# Substitutions in a minibinder against a glyoxalase-like protein

The target was a glyoxalase-like domain-containing protein from Acetobacteraceae.

Target sequence: MAEIDHIVIGARSLAEGAAYVAQHLGVTAGPGGAHPGFGTHNLLLGLGPACYLEVIALDPAQPDPPHPRLFDLDAPATALRLEAGPTLITWVARTPVLEAVIARLGPRGGEIRPMRRGDLAWRMAFPPAGQAMEGLIPALIQWDGEGAAARLPDSGVRLLRLEGEHPDADAARAGLAERGLEEALSIRRSPHARLVARLRRADGTEVTLSSG

Starting binder: NNFSDEEYEELVDELFERFEDIFEGMNEEEKEAMKEFLRQFVKQFIAFSDIDDESFDEAVELFREIFEELAKQ

Predicted structure:
Amino acid sequence: MAEIDHIVIGARSLAEGAAYVAQHLGVTAGPGGAHPGFGTHNLLLGLGPACYLEVIALDPAQPDPPHPRLFDLDAPATALRLEAGPTLITWVARTPVLEAVIARLGPRGGEIRPMRRGDLAWRMAFPPAGQAMEGLIPALIQWDGEGAAARLPDSGVRLLRLEGEHPDADAARAGLAERGLEEALSIRRSPHARLVARLRRADGTEVTLSSG
Amino acid sequence: NNFSDEEYEELVDELFERFEDIFEGMNEEEKEAMKEFLRQFVKQFIAFSDIDDESFDEAVELFREIFEELAKQ
């Protein structure tokens, strides 16, 4: 059964992203690590035992990779958006059967890439366009054992739900359905594409983060 | 990661001292909050990072940038 693994905040720098998370959620995202060879690094914030928030930014300590950075973070359009500040850009879904899903999707599913960080190991596949359908179609992750969420301190913040808006809502729903995610993200038709995360802060107040 | 409790506490104390200029001007409640954030950062860093001398120096620079940004109001 595929489910929401984490939401992704893009930022020009991790410091700027950390301030954004603190301002909106009242907690500080903590260190994640570098993605060697991919030109990015991240901060992580637990949202309960099975879900988390990632802040991702270009890592100035890494050389430019010979390929686009994760989530097309360095694409000119994305870079321009991030000049206005950190923002929700996409999400990642967890699946127990990544290879089977990607085999059915063929090229539309992207390539499976193994990744690790310390004792954590996982495989990931990104849609060929790193923010497919303006971020509504997620990358897929399969953990080899325990996932990152289980190791993160409890922040007290929770993701209540993800919602999507898109002028081509039928195509977005079809992309989710072919990944087994039709129940994970509800899509409505709208003139503008948007990913919307509804969260609850530790004090019980609600907050909305969106892609635009 | 193989940090002993003693190594963890030494690291936290060292970083708090190095970042003391960031905390200048904060009242005691604010300093206590920032020290707690630093402890959480270090604990999470140990849990998630491959630590060597180069990665540690880079991590310290990143932590400083984050705390400087957080200290802005």

All structures and binding effects described here were computed, not measured.

## 1. F48Y

Phe48, on binder helix 2, lay against target Leu44, Leu120, Ala148, Arg151 and Leu152. Changing it to tyrosine left predicted affinity about the same, so the starting design remained the reference for comparison. Tyr48 kept those partners, suggesting that its hydroxyl added little, while binder Phe37 gained contact with target Ala22, Gly26 and Val27.

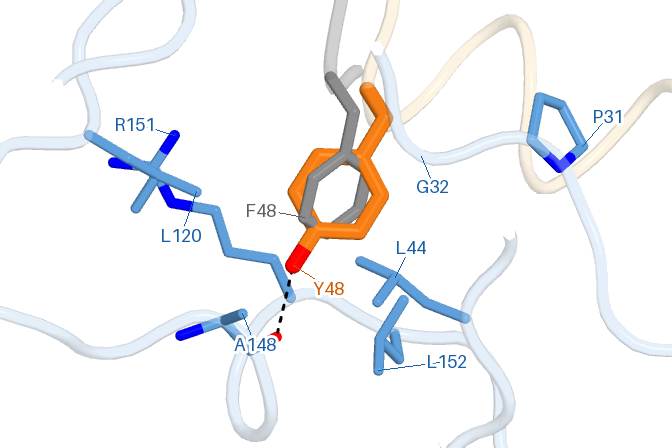
F48Y near target Leu44, Leu120 and Leu152, with the old side chain gray, the new one orange and target residues blue. These views use one predicted model apiece and draw its polar contacts as dashes; the discussion ignores those that don't recur across predictions.

## 2. F45N, D50Y, L70I

Binder Phe45 rested on target Pro31, the loop residue Asp50 grazed Gly118, and Leu70 on helix 3 skimmed the target around Ala19 and Ala22. Computed binding went down. Ile70 settled against both alanines, but Tyr50 had no lasting partner. Asn45 still met target Pro31, although a polar amide probably covered that nonpolar ring less well.

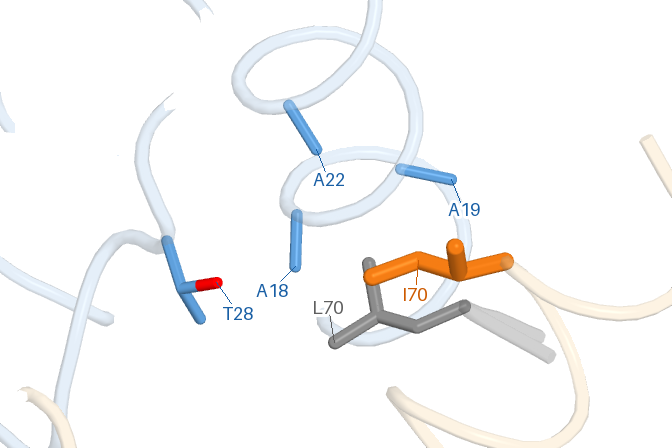
L70I beside target Ala18, Ala19, Ala22 and Thr28.

## 3. S49I, F63M, L70I

In the binder, loop residue Ser49 brushed target Gly32, Phe63 touched Pro31, and Leu70 sat loosely by Ala19 and Ala22. This variant was predicted to bind more tightly and became the reference. Ile49 reached target Pro31 as Met63 left it, and Ile70 again engaged the alanines. Better nonpolar coverage may explain the gain, though no single substitution could be credited.

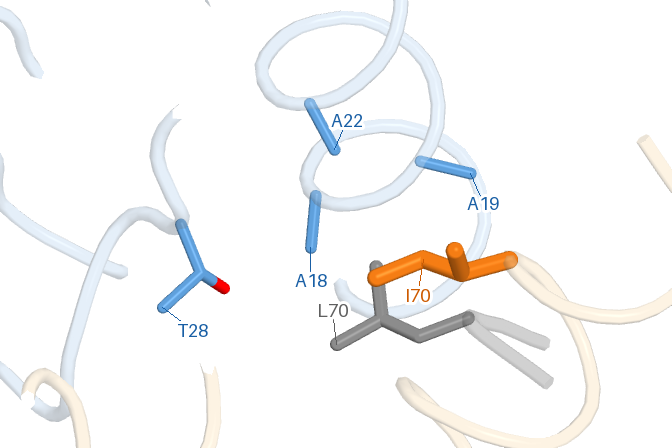
L70I with target Ala19, Ala22 and their neighbors.

## 4. F41I, F48L, Q73W

Binder Phe41 covered target Gly30 and Pro31, Phe48 lay among the target leucines, and the terminal Gln73 hydrogen-bonded to the backbone of target Ala19. Predicted affinity decreased sharply. Ile41 shifted to target Thr28, Leu48 no longer reached Leu44 or Leu120, and Trp73 touched the target helix without the hydrogen bond. Any of these changes could have contributed.

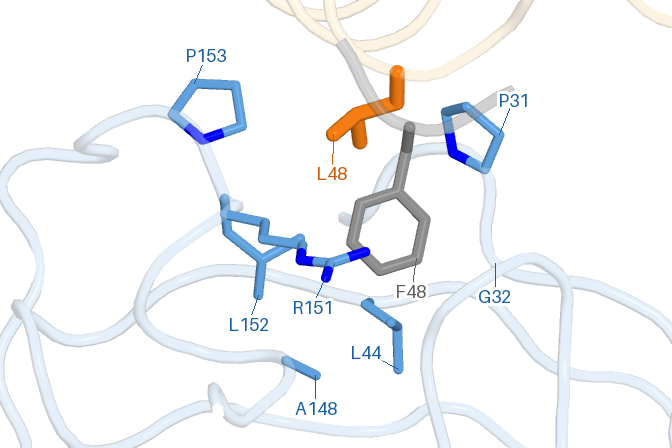
F48L among target Pro31, Leu44, Leu152 and Pro153.

## 5. Q44Y, I49M, L62V

Gln44, on binder helix 2, hydrogen-bonded to the backbone of target Gly30, Pro31 and Leu44. Binder Ile49 touched Pro31, and Leu62 met target Leu14. The substitutions were predicted to weaken binding greatly. The binder could not be placed reliably, leaving its contacts unknown, but a bulky tyrosine plausibly fitted poorly where the glutamine had been.

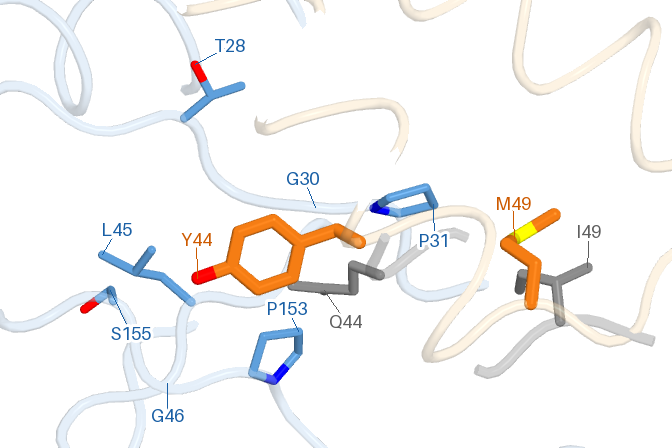
Q44Y and I49M near target Gly30, Pro31 and Pro153.

## 6. Q44T

Only binder Gln44, with its hydrogen bonds to the target backbone, was replaced. The variant was predicted to bind more weakly. Thr44 touched target Gly30, Pro31 and Pro153 but made none of those bonds, probably because its side chain was too short.

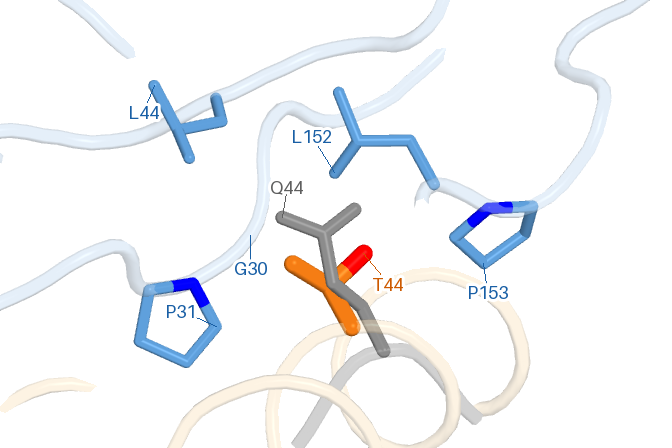
Q44T beside target Gly30, Pro31 and Leu44.

## 7. Q40E, Q44R, I49T

Binder Gln40 hydrogen-bonded to the backbone of target Thr28, while Gln44 and Ile49 both contacted target Pro31. Computed binding went down steeply, and no dependable complex emerged. Putting charged groups in place of two neutral, backbone-binding amides may have been costly, since charges resist leaving water.

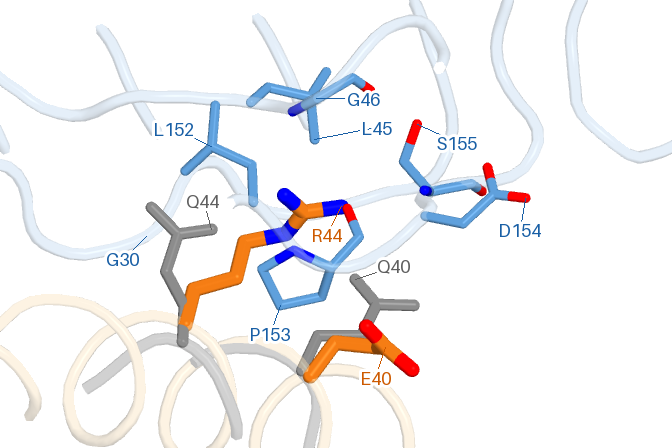
Q44R and Q40E, overlaid on the reference pose, near target Gly30, Leu152 and Asp154.

## 8. Q40K, K43F, Q73L

Binder Gln40 and Gln73 held the target backbone at Thr28 and Ala19, respectively, and Lys43 leaned on target Pro153. Predicted affinity decreased. Phe43 kept the proline contact, but Lys40 found no stable partner and Leu73 merely touched target Ala22 and Gln23. The missing hydrogen bonds were a likely cause.

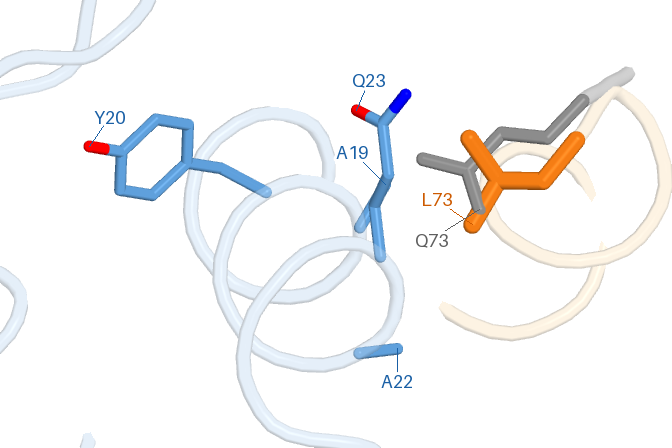
Q73L next to target Ala19, Ala22 and Gln23.

## 9. E69A

Glu69, on binder helix 3, lay across target Ala15 and Ala19. With alanine there, computed binding was essentially unchanged, and the reference was kept. Ala69 touched only Ala15, suggesting that neither glutamate's length nor its charge offered much net benefit.

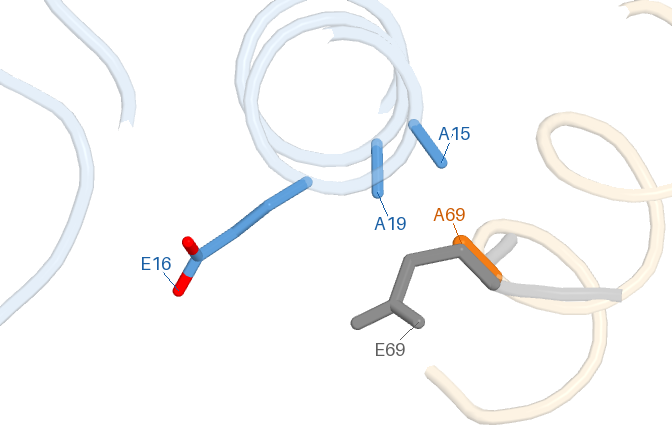
E69A facing target Ala15, Glu16 and Ala19.

## 10. A47I, I66N, E69D

Binder Ala47 grazed target Arg151, Ile66 nestled against Ala15, Ala18 and Leu43, and Glu69 met Ala15 and Ala19. This variant was predicted to bind far more weakly. Its position on the target was uncertain, but a polar asparagine on the hydrophobic patch under Ile66 was a reasonable suspect.

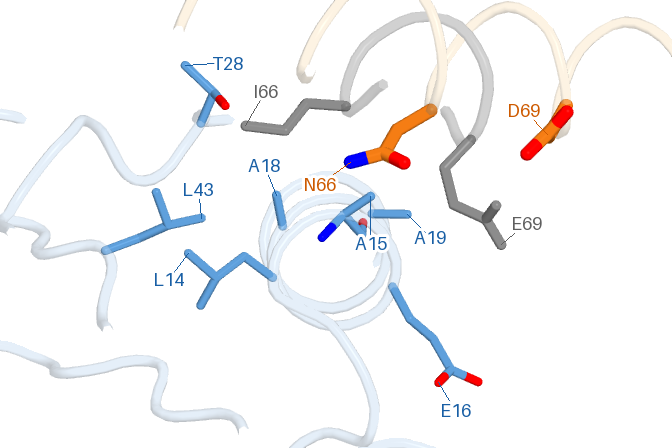
I66N and E69D, overlaid on the reference pose, near target Ala15, Ala18 and Leu43.

## 11. Q40R, I49V, L62I

Binder Gln40 bonded to target Thr28, Ile49 covered Pro31, and Leu62 touched Leu14. Together, the substitutions were predicted to weaken binding. Arg40 lost the hydrogen bond and only brushed target Asp154 and Ser155, while Val49 and Ile62 made glancing contacts. Even conservative changes in length or branching apparently loosened the fit.

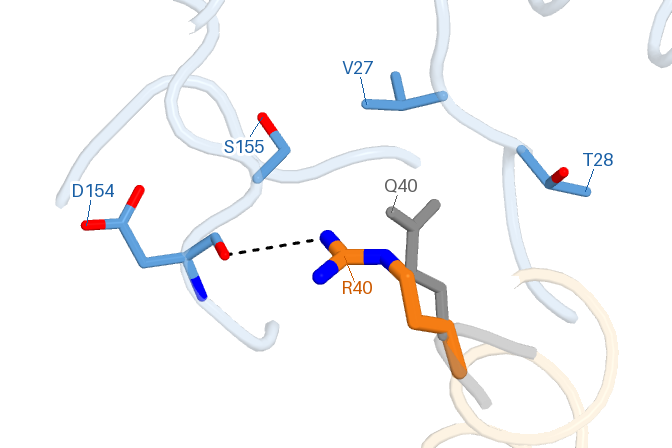
Q40R with target Val27, Thr28, Asp154 and Ser155.

## 12. E30R, Q44T, F48M

Binder Glu30 had no consistent target partner, Gln44 bonded to the target backbone, and Phe48 occupied the leucine patch. Predicted affinity increased, and all three substitutions entered the reference. Thr44 touched target Gly30 and Pro31, Met48 touched Arg151 and Leu152, and Arg30 remained unengaged.

Because Q44T alone had been unfavorable, one or both companions evidently compensated. The contacts did not show how, although methionine's flexibility or the altered charge might have helped.

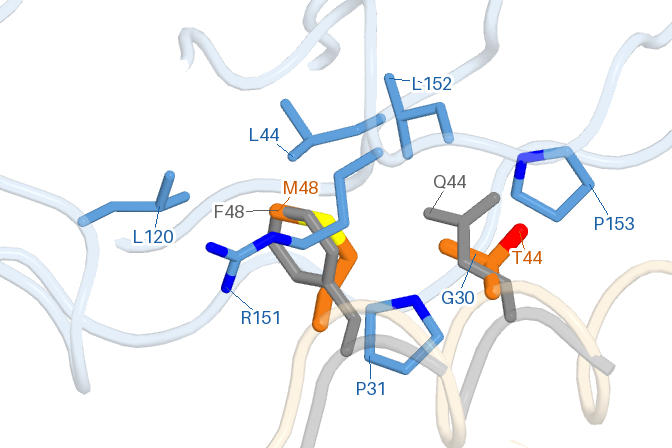
Q44T and F48M near target Gly30, Pro31, Arg151 and Leu152.

## 13. Q40L

Binder Gln40 lay along target Val27 and Thr28, still bonding to the latter's backbone. With leucine, computed binding went down drastically, and no trustworthy placement was found. Leucine is similar in size but its side chain cannot hydrogen-bond, which pointed to the amide as an anchor.

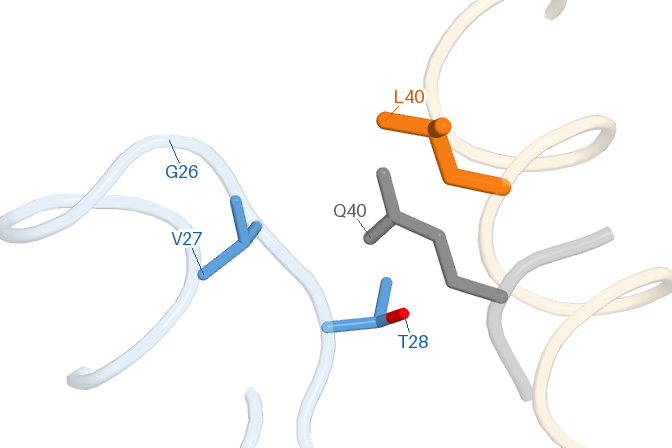
Q40L beside target Gly26, Val27 and Thr28.

## 14. D50N, L62Y, E65L

Binder Leu62 contacted target Leu14, whereas Asp50 and Glu65 only skimmed target Gly118 and Ala15. The variant was predicted to bind much more weakly. Asn50 and Leu65 stayed peripheral, while Tyr62 left Leu14 and hydrogen-bonded to target His41. That bond perhaps could not repay the lost hydrophobic contact.

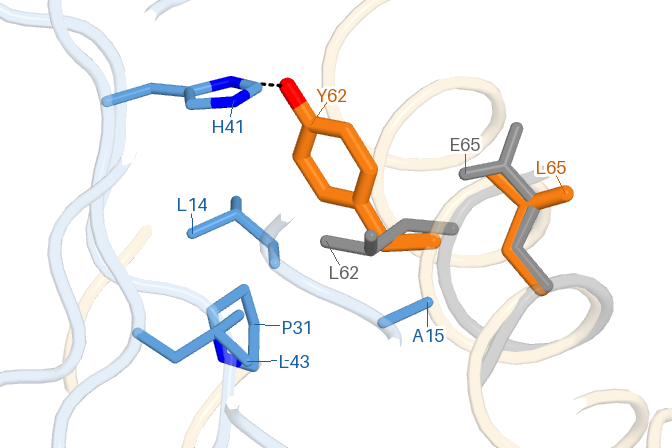
L62Y and E65L near target Leu14, Ala15 and His41.

## 15. F41A

Binder Phe41 sat against target Gly30 and Pro31. Trimming it to alanine was predicted to strengthen binding, giving a new reference. Ala41 only grazed the target, but binder Leu62 and Met63 gained contact with Pro31 as Thr44 and Ile49 lost it, and Thr44 reached target Leu44. Removing the ring probably let the helices settle differently around the proline.

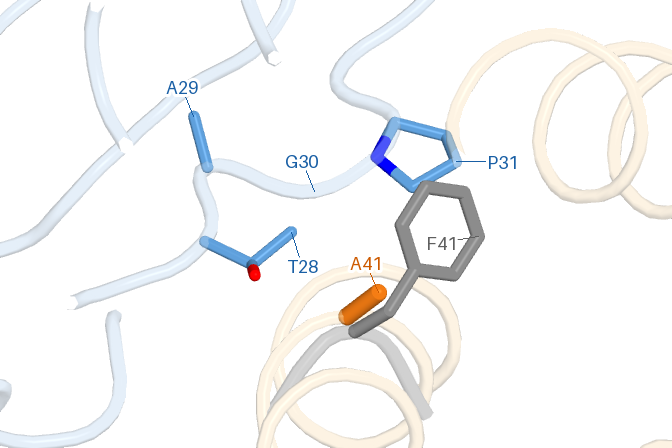
F41A alongside target Thr28, Ala29, Gly30 and Pro31.

## What the predictions favored

Variant 15 was the best design, with predicted binding far stronger than at the start. It carried E30R, F41A, Q44T, F48M, S49I, F63M and L70I.

Final binder: NNFSDEEYEELVDELFERFEDIFEGMNEERKEAMKEFLRQAVKTFIAMIDIDDESFDEAVELMREIFEEIAKQ

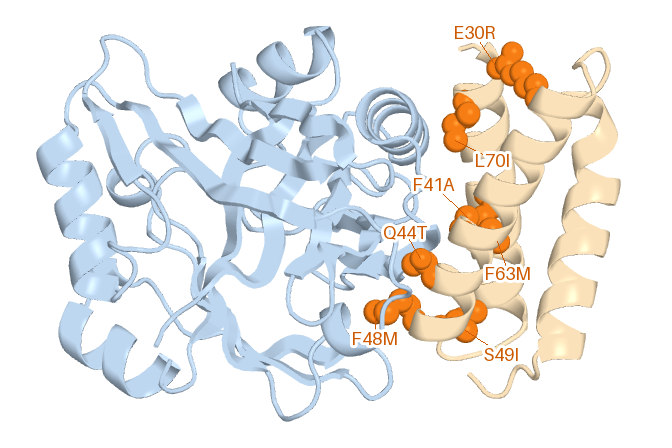
The final complex, with the target pale blue, the binder pale orange and side chains that differ from the start as orange spheres.

The predictions favored a largely nonpolar binder face. Phe45, Ala59, Leu62 and Met63 surrounded target Pro31, with Leu62 also reaching Leu14. Met48 covered target Leu44, Leu120 and Leu152, a patch that also accepted aromatic rings. Binder Phe37, Ile66 and Ile70 lay against the target's alanine-rich helix, and position 41 did best when small.

Neutral amides at binder positions 40 and 73 tied this face to the target backbone, with the clearest evidence for Gln40. Threonine at 44 was favored only in combination with E30R and F48M. The predictions argued against replacing Gln40 and, less certainly because the substitutions came in groups, against bulky or charged residues at 44, polar ones at 45 and 66, and departures from leucine at 62.